How can one binding surface cover exposed nonpolar side chains while also satisfying the arginines, histidines and backbone groups between them? That is the problem posed by this site on the ferredoxin subunit of anthranilate 1,2-dioxygenase from Blastopirellula. The binder is an antibody Fv. All complexes here are modeled, and all binding outcomes are predicted rather than measured.

Target: MFVPLARREDLLPHEVLFRVCGEEWIGLYQLGGQVFAIDARCPHAGALLTRGEVCDGVLSCPIHHWRFRLSDGKYLDEDAPRHDLRMFPIRVVDGQIEVDLPEA

Starting antibody: VH: EVKLQESGAELVKPGASVKLSCKASGYTFTDYTIDWVKQRPGQGLEWIGNIYPDDGSTNYNEKFKNKATLTVDTSSSTAYMQLSSLTSDDSAVYYCARTNPDLSPELLLLMDFWGQGTSVTVSS VL: DIVMTQSQKFMSTSVGDRVSITCKASQNLAEVVSWYQQKPGKSPKPLIYWADKRATGVPDRFTGSRSGTDFTLTISNVQSEDLADYFCEQAVKVPDTFGAGTKLELK

The predicted pose of the binder on its target:
């Protein structure tokens, strides 16, 4: 179910927007004008990924420094797809970032 | 009983360095981050950064990145903060506090136990 | 940096009163805001987390609430031991930031 979580204009190039919707914690990022939505909880230990650094489209978890590619959530430190970061589908409709979240 | 015991007051000269300590007891040291907070007299609180003792990973406030260096010694359950190139602006009370990085969503990043604070006075 | 604004630096009250201390976040933090109490000459201690949950050992007269980006700490039936500085705090984004503090004083 697509839920409006933020205005597109509020997501600046080097910013992250944080949202909580039900039990989902969402980080909204921009790379090259394209919007991505991530599960803000690190799959390793549940650390809050909005505290992590982003460099060249790679998000580093603030705890243990696990690295994820923001465009698709790929865990980069080894070939281990089970560690990939959960991503949410998004669309931009009438200036709103809508994120496809599980229904309550 | 969880306790964070900080080192004693420091009187230092401008341009010097000082290394403050924060000894933890009553819990598994490697399970929590140690956060450092600055408070100048009569002023509010500034977050300096934190360190995760499990692997030594750090996060710094950019304002303090060239001022503070955070380290740990897990064998003694002690966190350290070194402050370099001291000026009068560095005169403050410095606190350490622990934070659970692995909490349930609701307890995330709460500084639940604080040290008593270390006073640093930089005098010419 | 996320700015946490406590617009009142001082508040005067009397024992038994009800007082509310406000904190405005510069962006949506959901419920992820904490409150700390600092008595004179002491280190801070946690009061509230997740906007409205009391930390261990905190009396029921302390309550927290949220409306959008506005967060409120309410102290009902103020006691003399409640005279302290109160700080809101966010840790959603590095650097962690605190409000400037509100000092609660007796009239």
């Amino acid at each position: 179910m697509f839920v409006p979580l933020a205005r597109r204009e509020d997501l600046l190039p080097h910013e992250v927007l944080f949202r909580v919707c039900g039990e989902e914690w969402i980080g909204l990022y921009q790379l090259g004008g394209q919007v991505f939505a991530i599960d803000a909880r690190c799959p390793h230990a549940g650390a809050l990924l909005t505290r992590g650094e982003v460099c060249d489209g790679v998000l580093s978890c603030p705890i243990h420094h696990w690295r994820f590619r923001l465009s698709d959530g790929k865990y980069l430190d080894e070939d281990a797809p089970r560690h990939d970061l959960r991503m949410f589908p998004i669309r931009v409709v009438d200036g709103q970032i809508e994120v496809d979240l599980p229904e309550a | 009983e969880v306790k964070l015991q900080e080192s004693g007051a420091e009187l230092v000269k401008p341009g010097a360095s000082v290394k403050l300590s924060c000894k933890a007891s009553g819990y598994t040291f490697t399970d929590y981050t140690i956060d450092w907070v600055k408070q100048r007299p009569g002023q509010g609180l500034e977050w300096i950064g934190n360190i995760y003792p499990d692997d030594g990973s750090t996060n710094y406030n950019e304002k303090f990145k060239n001022k503070a260096t955070l380290t740990v010694d897990t064998s003694s359950s002690t966190a350290y903060m070194q402050l370099s190139s001291l000026t009068s602006d560095d005169s403050a009370v410095y606190y350490c506090a622990r934070t659970n990085p692995d909490l349930s969503p609701e307890l995330l990043l709460l500084m639940d136990f604080w040290g008593q604070g270390t006073s640093v006075t930089v005098s010419s | 940096d996320i700015v946490m604004t406590q617009s009142q630096k001082f508040m005067s009250t009397s024992v038994g009163d009800r007082v509310s201390i406000t904190c405005k976040a510069s962006q949506n933090l959901a419920e992820v805001v904490s409150w700390y109490q600092q008595k004179p000459g002491k280190s801070p201690k946690p009061l509230i987390y997740w906007a409205d949950k009391r930390a261990t050992g905190v009396p029921d007269r302390f309550t927290g609430s949220r409306s959008g980006t506005d967060f409120t700490l309410t102290i009902s039936n103020v006691q003399s031991e409640d005279l302290a500085d109160y700080f809101c705090e966010q840790a959603v984004k590095v650097p962690d930031t605190f409000g400037a503090g509100t000092k609660l004083e007796l009239k």

The prefixes H: and L: mark the heavy and light chains, and unprefixed residues belong to the target. Numbering runs sequentially along each chain. Each mutant is built from, and compared with, the incumbent, the best design so far.

What happens with H:Tyr52→His, L:Val32→Phe, L:Ala91→Trp and L:Asp96→Ile?

Prediction: Affinity is expected to fall sharply. At the start, H:Tyr52 rests on Ile63 and His64, L:Val32 meets Phe18, and Arg51 is held by the L:Ala91 backbone and a salt bridge from L:Asp96. The mutant cannot be placed reliably, so its contacts are unknown. Adding bulk near Arg51 while removing its countercharge is a plausible cause.

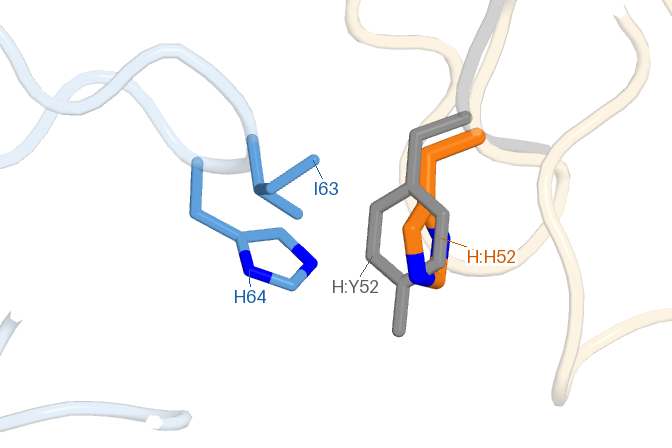
H:Tyr52→His beside Ile63 and His64, with the old side chain gray, the new one orange and target residues blue. The close-ups each come from a single predicted structure, whose polar contacts are dashed; the description keeps to bonds found in a majority of the models.

What about H:Tyr52→Phe, H:Pro101→Tyr and L:Val94→Leu?

Prediction: This mutant is superior by the score and becomes the incumbent. The partners stay the same: Ile63 and His64 for H:Phe52, Ile63 for H:Tyr101, and Arg51 for L:Leu94. The two enlarged side chains may cover those partners better, though no single mutation can be credited.

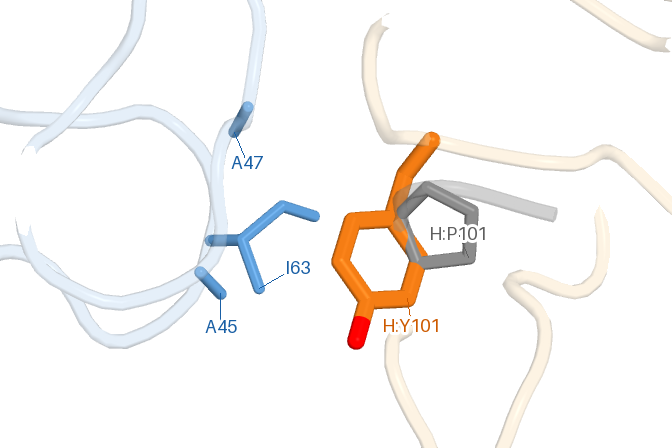
H:Pro101→Tyr with Ala45, Ala47 and Ile63.

How do H:Ser57→Tyr, H:Thr58→Ile, H:Leu109→Trp and L:Val32→Tyr fare?

Prediction: They are expected to reduce affinity greatly. In the incumbent, H:Ser57 lies against His65, which H:Thr58 only grazes, while H:Leu109 meets Arg51 and L:Val32 meets Phe18. Every replacement is larger, suggesting crowding, but the modeled complex is too uncertain to show it.

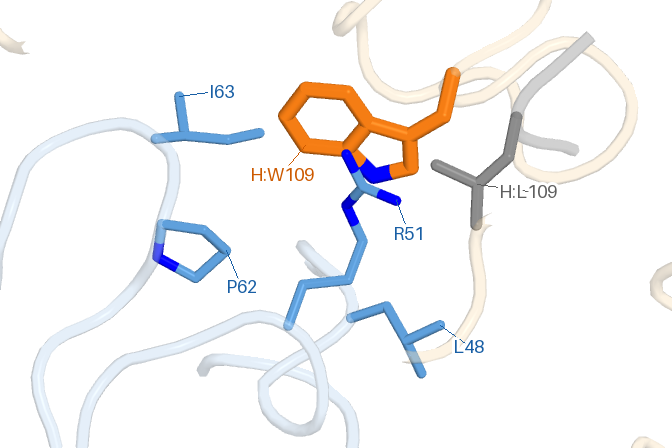
H:Leu109→Trp with Leu48, Arg51, Pro62 and Ile63.

What follows from H:Ser57→Arg, L:Asn28→Tyr and L:Asp96→Ser?

Prediction: Predicted affinity decreases steeply. H:Arg57 adds a hydrogen bond to the Ile63 backbone, and L:Tyr28 reaches beyond Arg19 to Phe18 and Val20. However, L:Ser96 hardly reaches Arg51, His64 loses its contacts with H:Phe52 and H:Asp54, and H:Leu103 leaves Arg41. These losses, perhaps especially the salt bridge, appear to outweigh the gains.

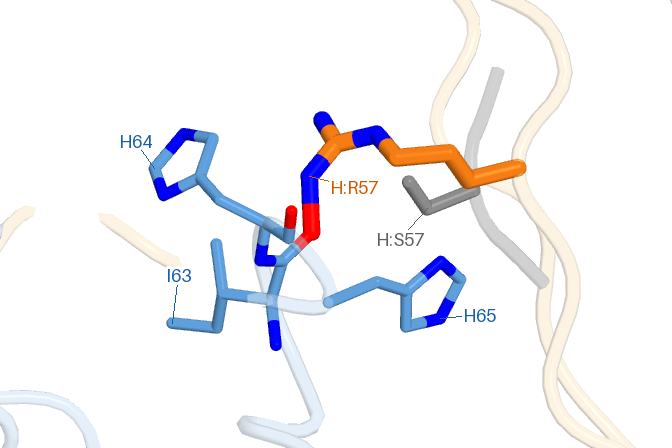
H:Ser57→Arg with Ile63, His64 and His65.

And H:Ser57→Thr, H:Leu108→Thr, L:Leu29→Val and L:Asp96→Gln?

Prediction: The combination is inferior by the score. H:Thr57 gains a hydrogen bond to the Ile63 backbone, but H:Thr108 gives up Trp25, which H:Leu107 now touches, and L:Val29 loses a marginal contact with Phe18. L:Gln96 offers Arg51 a neutral hydrogen bond, probably a poor substitute for a charge pair.

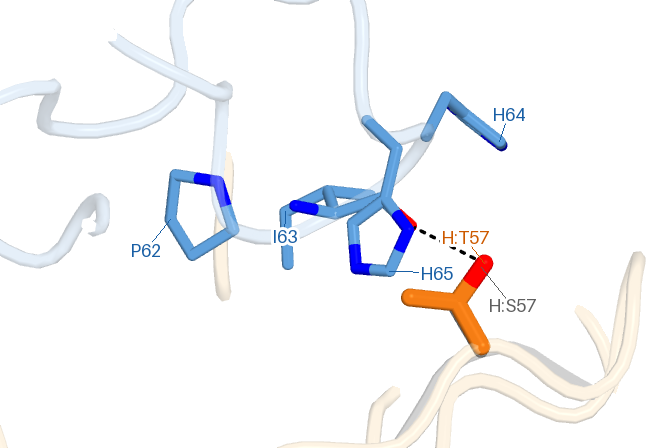
H:Ser57→Thr with Pro62, Ile63, His64 and His65.

What does L:Val92→Leu do alone?

Prediction: Predicted affinity is essentially unchanged, and the incumbent stays. This CDR-L3 residue keeps its Phe18 contact and its backbone hydrogen bond to Thr50. Leucine adds packing against Thr50 but loses the main-chain bond with Arg51, so gains and losses may cancel.

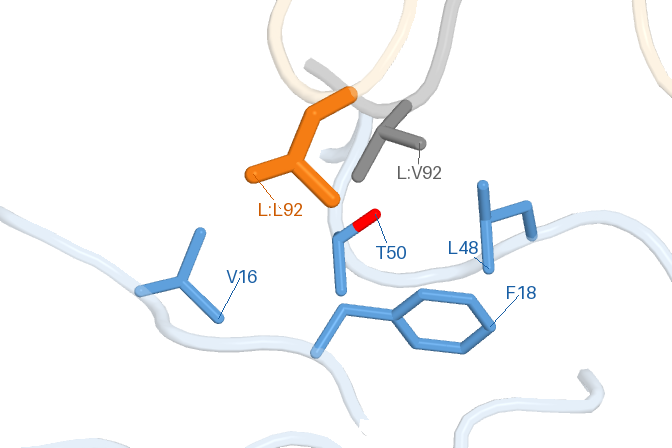
L:Val92→Leu with Val16, Phe18, Leu48 and Thr50.

What if L:Val92→Leu comes with H:Thr33→Phe, H:Ser57→Tyr and L:Ala91→Gly?

Prediction: This set is expected to reduce affinity. H:Phe33 makes fuller contact with Ile63 than threonine does, H:Tyr57 stays on His65, L:Gly91 keeps its backbone bond to Arg51, and L:Leu92 repeats its earlier trade. In CDR-H2, H:Asp55 gains a hydrogen bond to His65, but those from H:Asp54 to His64 and H:Asn59 to the Pro62 backbone disappear. The new rings may unsettle that loop.

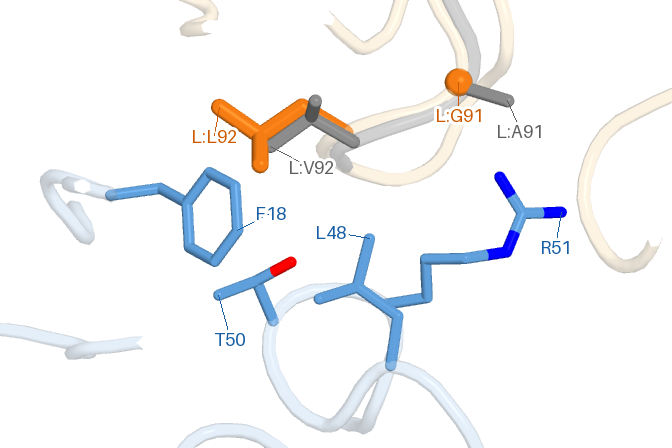
L:Val92→Leu and L:Ala91→Gly with Phe18, Leu48, Thr50 and Arg51.

How does H:Ser57→Tyr behave by itself?

Prediction: Predicted affinity decreases. Tyrosine touches Pro62 as well as serine's partner, His65, while H:Asp54 loses its hydrogen bond to His64. The cost belongs to this one mutation, and suggests that a large ring fits poorly here despite touching more of the target.

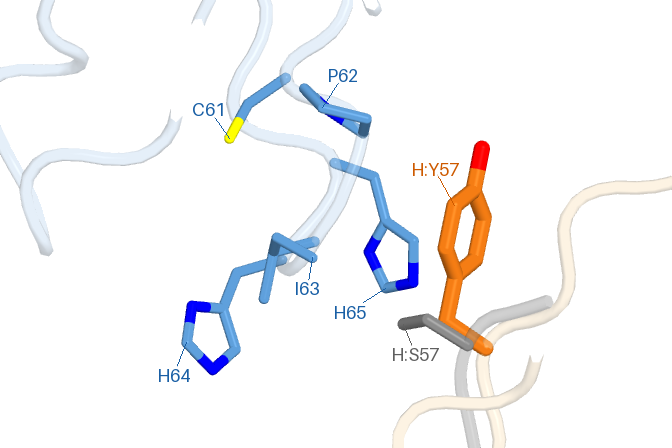
H:Ser57→Tyr with the target segment from Cys61 to His65.

What comes of H:Thr33→Trp, H:Asp54→Tyr and H:Asp55→Tyr?

Prediction: The mutant is far inferior by the score. H:Trp33 settles against Pro62 and Ile63, and H:Tyr55 adds a hydrogen bond to His64. Yet H:Tyr54 loses aspartate's bond to that histidine and finds no lasting partner, while H:Phe52 leaves His64 and H:Leu103 leaves Arg41. So much aromatic bulk may displace existing contacts.

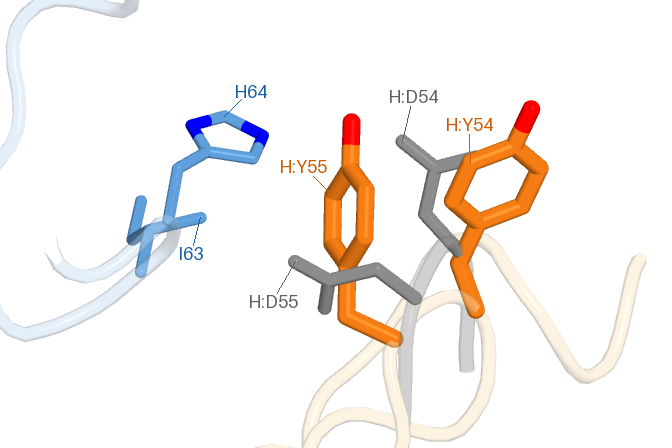
H:Asp55→Tyr and H:Asp54→Tyr with Ile63 and His64.

What is the effect of H:Leu103→Pro, H:Leu107→Asn, H:Leu108→Phe and L:Ala91→Gly?

Prediction: Together they are expected to enhance affinity, and all are carried forward. In CDR-H3, H:Pro103 lies against Trp25 and Gly46, giving up Arg41, Leu48 and a backbone bond with Gly46. H:Phe108 keeps the Trp25 contact, H:Asn107 remains without a regular partner, and L:Gly91 still bonds to Arg51. Elsewhere, L:Gln27 gains a hydrogen bond to the Val16 backbone. Proline may stiffen the loop and phenylalanine may suit the flat indole of Trp25, but neither effect is isolated.

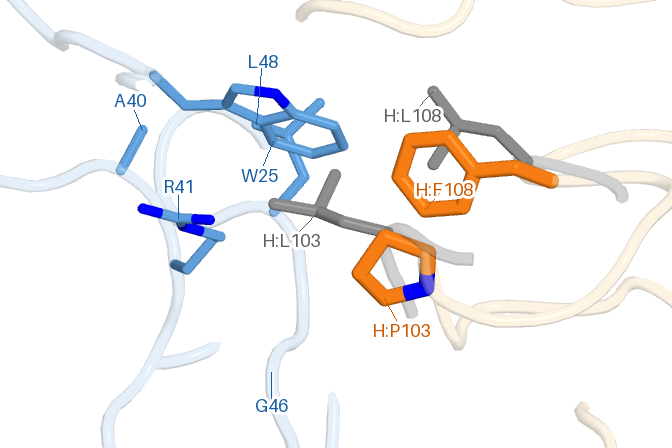
H:Leu103→Pro and H:Leu108→Phe with Trp25, Ala40, Arg41, Gly46 and Leu48.

Where do H:Phe52→Leu, H:Phe108→Met, L:Gln27→Trp and L:Val92→Gln lead?

Prediction: Predicted affinity decreases greatly. H:Leu52 and H:Met108 keep their partners, though without aromatic faces. L:Trp27 trades the Val16 hydrogen bond for packing against Glu15 and Val16, and L:Gln92 retains Phe18 but loses its backbone bonds to Thr50 and Arg51. Packing alone may not replace such directional bonds.

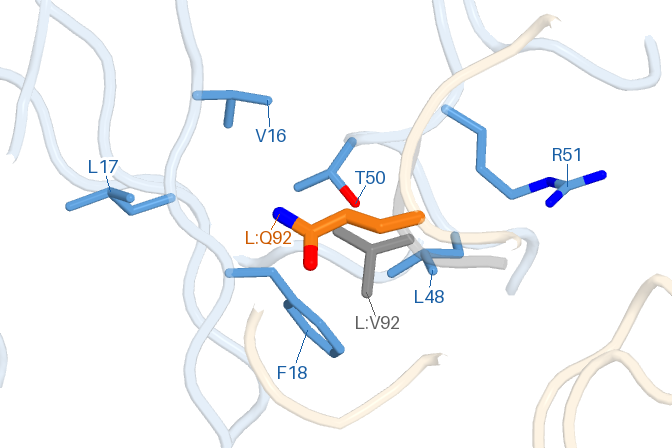
L:Val92→Gln with nearby residues including Phe18, Thr50 and Arg51.

How about H:Asn50→Gly, H:Phe52→Leu, H:Pro103→Gly and L:Lys93→Pro?

Prediction: By the score, this mutant is much inferior. H:Gly50 loses a faint contact with Arg51, H:Leu52 lets go of Ile63, and H:Gly103 exchanges its packing for a backbone bond with Gly46. L:Pro93 lacks lysine's hydrogen bond to the His14 backbone and only brushes Val16. Thinner packing and the flexibility of glycine could both contribute.

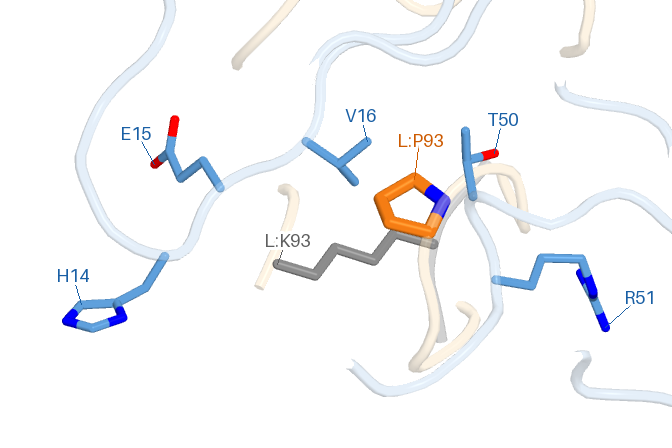
L:Lys93→Pro with His14, Glu15, Val16, Thr50 and Arg51.

What do H:Phe52→Thr, H:Asp54→Asn and L:Ala30→Ile bring?

Prediction: They are expected to reduce affinity substantially. H:Thr52 bonds to the Ile63 backbone but leaves His64, which also loses its hydrogen bond from H:54 and its contact with H:Asp55. L:Ile30 meets Arg19 instead of Phe18. Less cover on both aromatic rings, His64 and Phe18, may explain the drop.

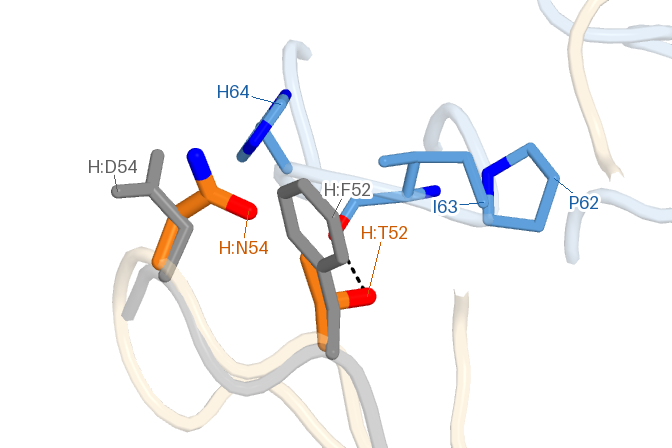
H:Phe52→Thr and H:Asp54→Asn with Pro62, Ile63 and His64.

What results from H:Phe52→Trp, H:Asp54→His, L:Gly91→Phe and L:Asp96→Trp?

Prediction: A large decrease in affinity is expected. The replaced residues engage Ile63 and His64 from the heavy chain and Arg51 from the light. No dependable arrangement emerges for the mutant, so crowding around Arg51 and loss of its acidic partner remain only possible explanations.

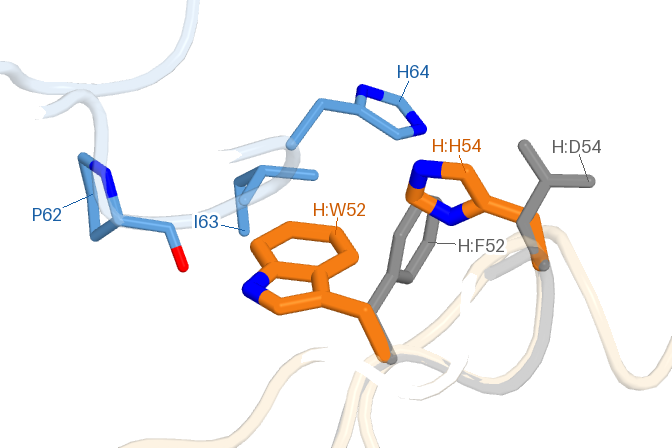
H:Phe52→Trp and H:Asp54→His, laid onto the incumbent's pose, with Pro62, Ile63 and His64.

How does a mutant with H:Ser57→Tyr, H:Tyr101→Asp, H:Pro103→Leu and L:Leu29→Ile compare?

Prediction: It is inferior by the score. H:Asp101 keeps Ile63 and forms a new salt bridge with Arg51, but L:Val92 loses its main-chain bond to that arginine. H:Leu103 abandons Trp25 and Gly46, while L:Ile29 still only skims Phe18. H:Tyr57, again on Pro62 and His65, is unfavorable alone, so the value of the new charge pair is unclear.

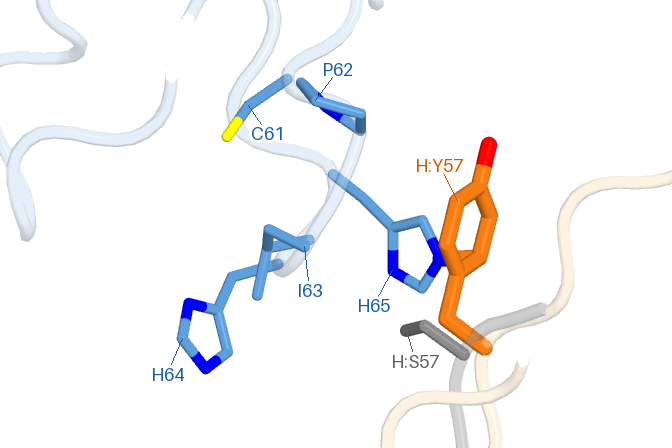
H:Ser57→Tyr with Cys61, Pro62, Ile63, His64 and His65.

What does H:Tyr101→Trp do on its own?

Prediction: Predicted affinity increases, and the mutation is kept. Where tyrosine rests on Ile63, tryptophan spans Ala45, Ala47, Ile63 and His64. H:Asp54 and H:Asp55 both lose contact with His64, but a broad indole bridging two target loops apparently more than compensates.

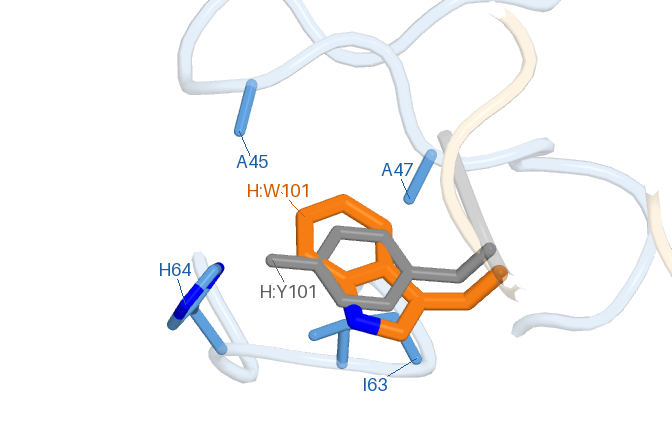
H:Tyr101→Trp with Ala45, Ala47, Ile63 and His64.

This mutant is the overall best, far superior to the start by the score, and its interface is modeled with confidence. It carries H:Tyr52→Phe, H:Pro101→Trp, H:Leu103→Pro, H:Leu107→Asn, H:Leu108→Phe, L:Ala91→Gly and L:Val94→Leu.

Final antibody: VH: EVKLQESGAELVKPGASVKLSCKASGYTFTDYTIDWVKQRPGQGLEWIGNIFPDDGSTNYNEKFKNKATLTVDTSSSTAYMQLSSLTSDDSAVYYCARTNWDPSPENFLLMDFWGQGTSVTVSS VL: DIVMTQSQKFMSTSVGDRVSITCKASQNLAEVVSWYQQKPGKSPKPLIYWADKRATGVPDRFTGSRSGTDFTLTISNVQSEDLADYFCEQGVKLPDTFGAGTKLELK

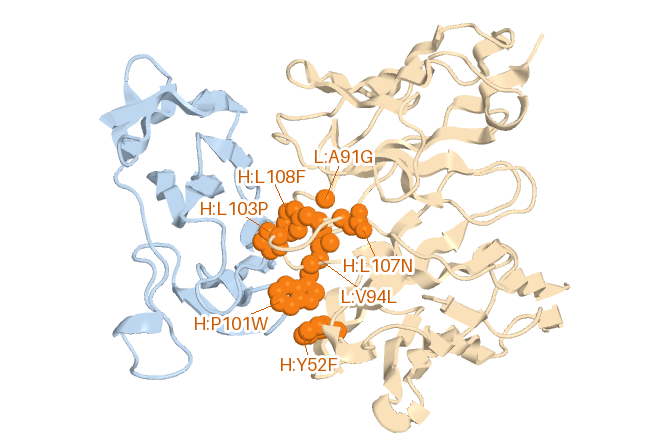
The final complex, with the target pale blue, the binder pale orange and side chains that differ from the start as orange spheres.

What does this target want from a binder?

The predictions favor rings at selected heavy-chain positions. Tryptophan at H:101, covering Ala45, Ala47, Ile63 and His64, has the most direct support. Phenylalanine at H:52 against Ile63 and His64, and proline at H:103 with phenylalanine at H:108 against Trp25, are favored as parts of combinations.

On the light chain, they favor surrounding Arg51 with aspartate at L:96, a small residue at L:91 and an aliphatic one at L:94. Valine or leucine at L:92 covers Phe18 while its backbone bonds to Thr50, and L:Gln27 and L:Lys93 supply hydrogen bonds to the target's backbone.

They disfavor tyrosine in place of H:Ser57, along with combinations that remove the L:96 charge, strip the ring from H:52, or put large rings at H:33, H:54, L:32 or L:91. Extra contacts are no guarantee of higher predicted affinity, so each must be weighed against what it displaces.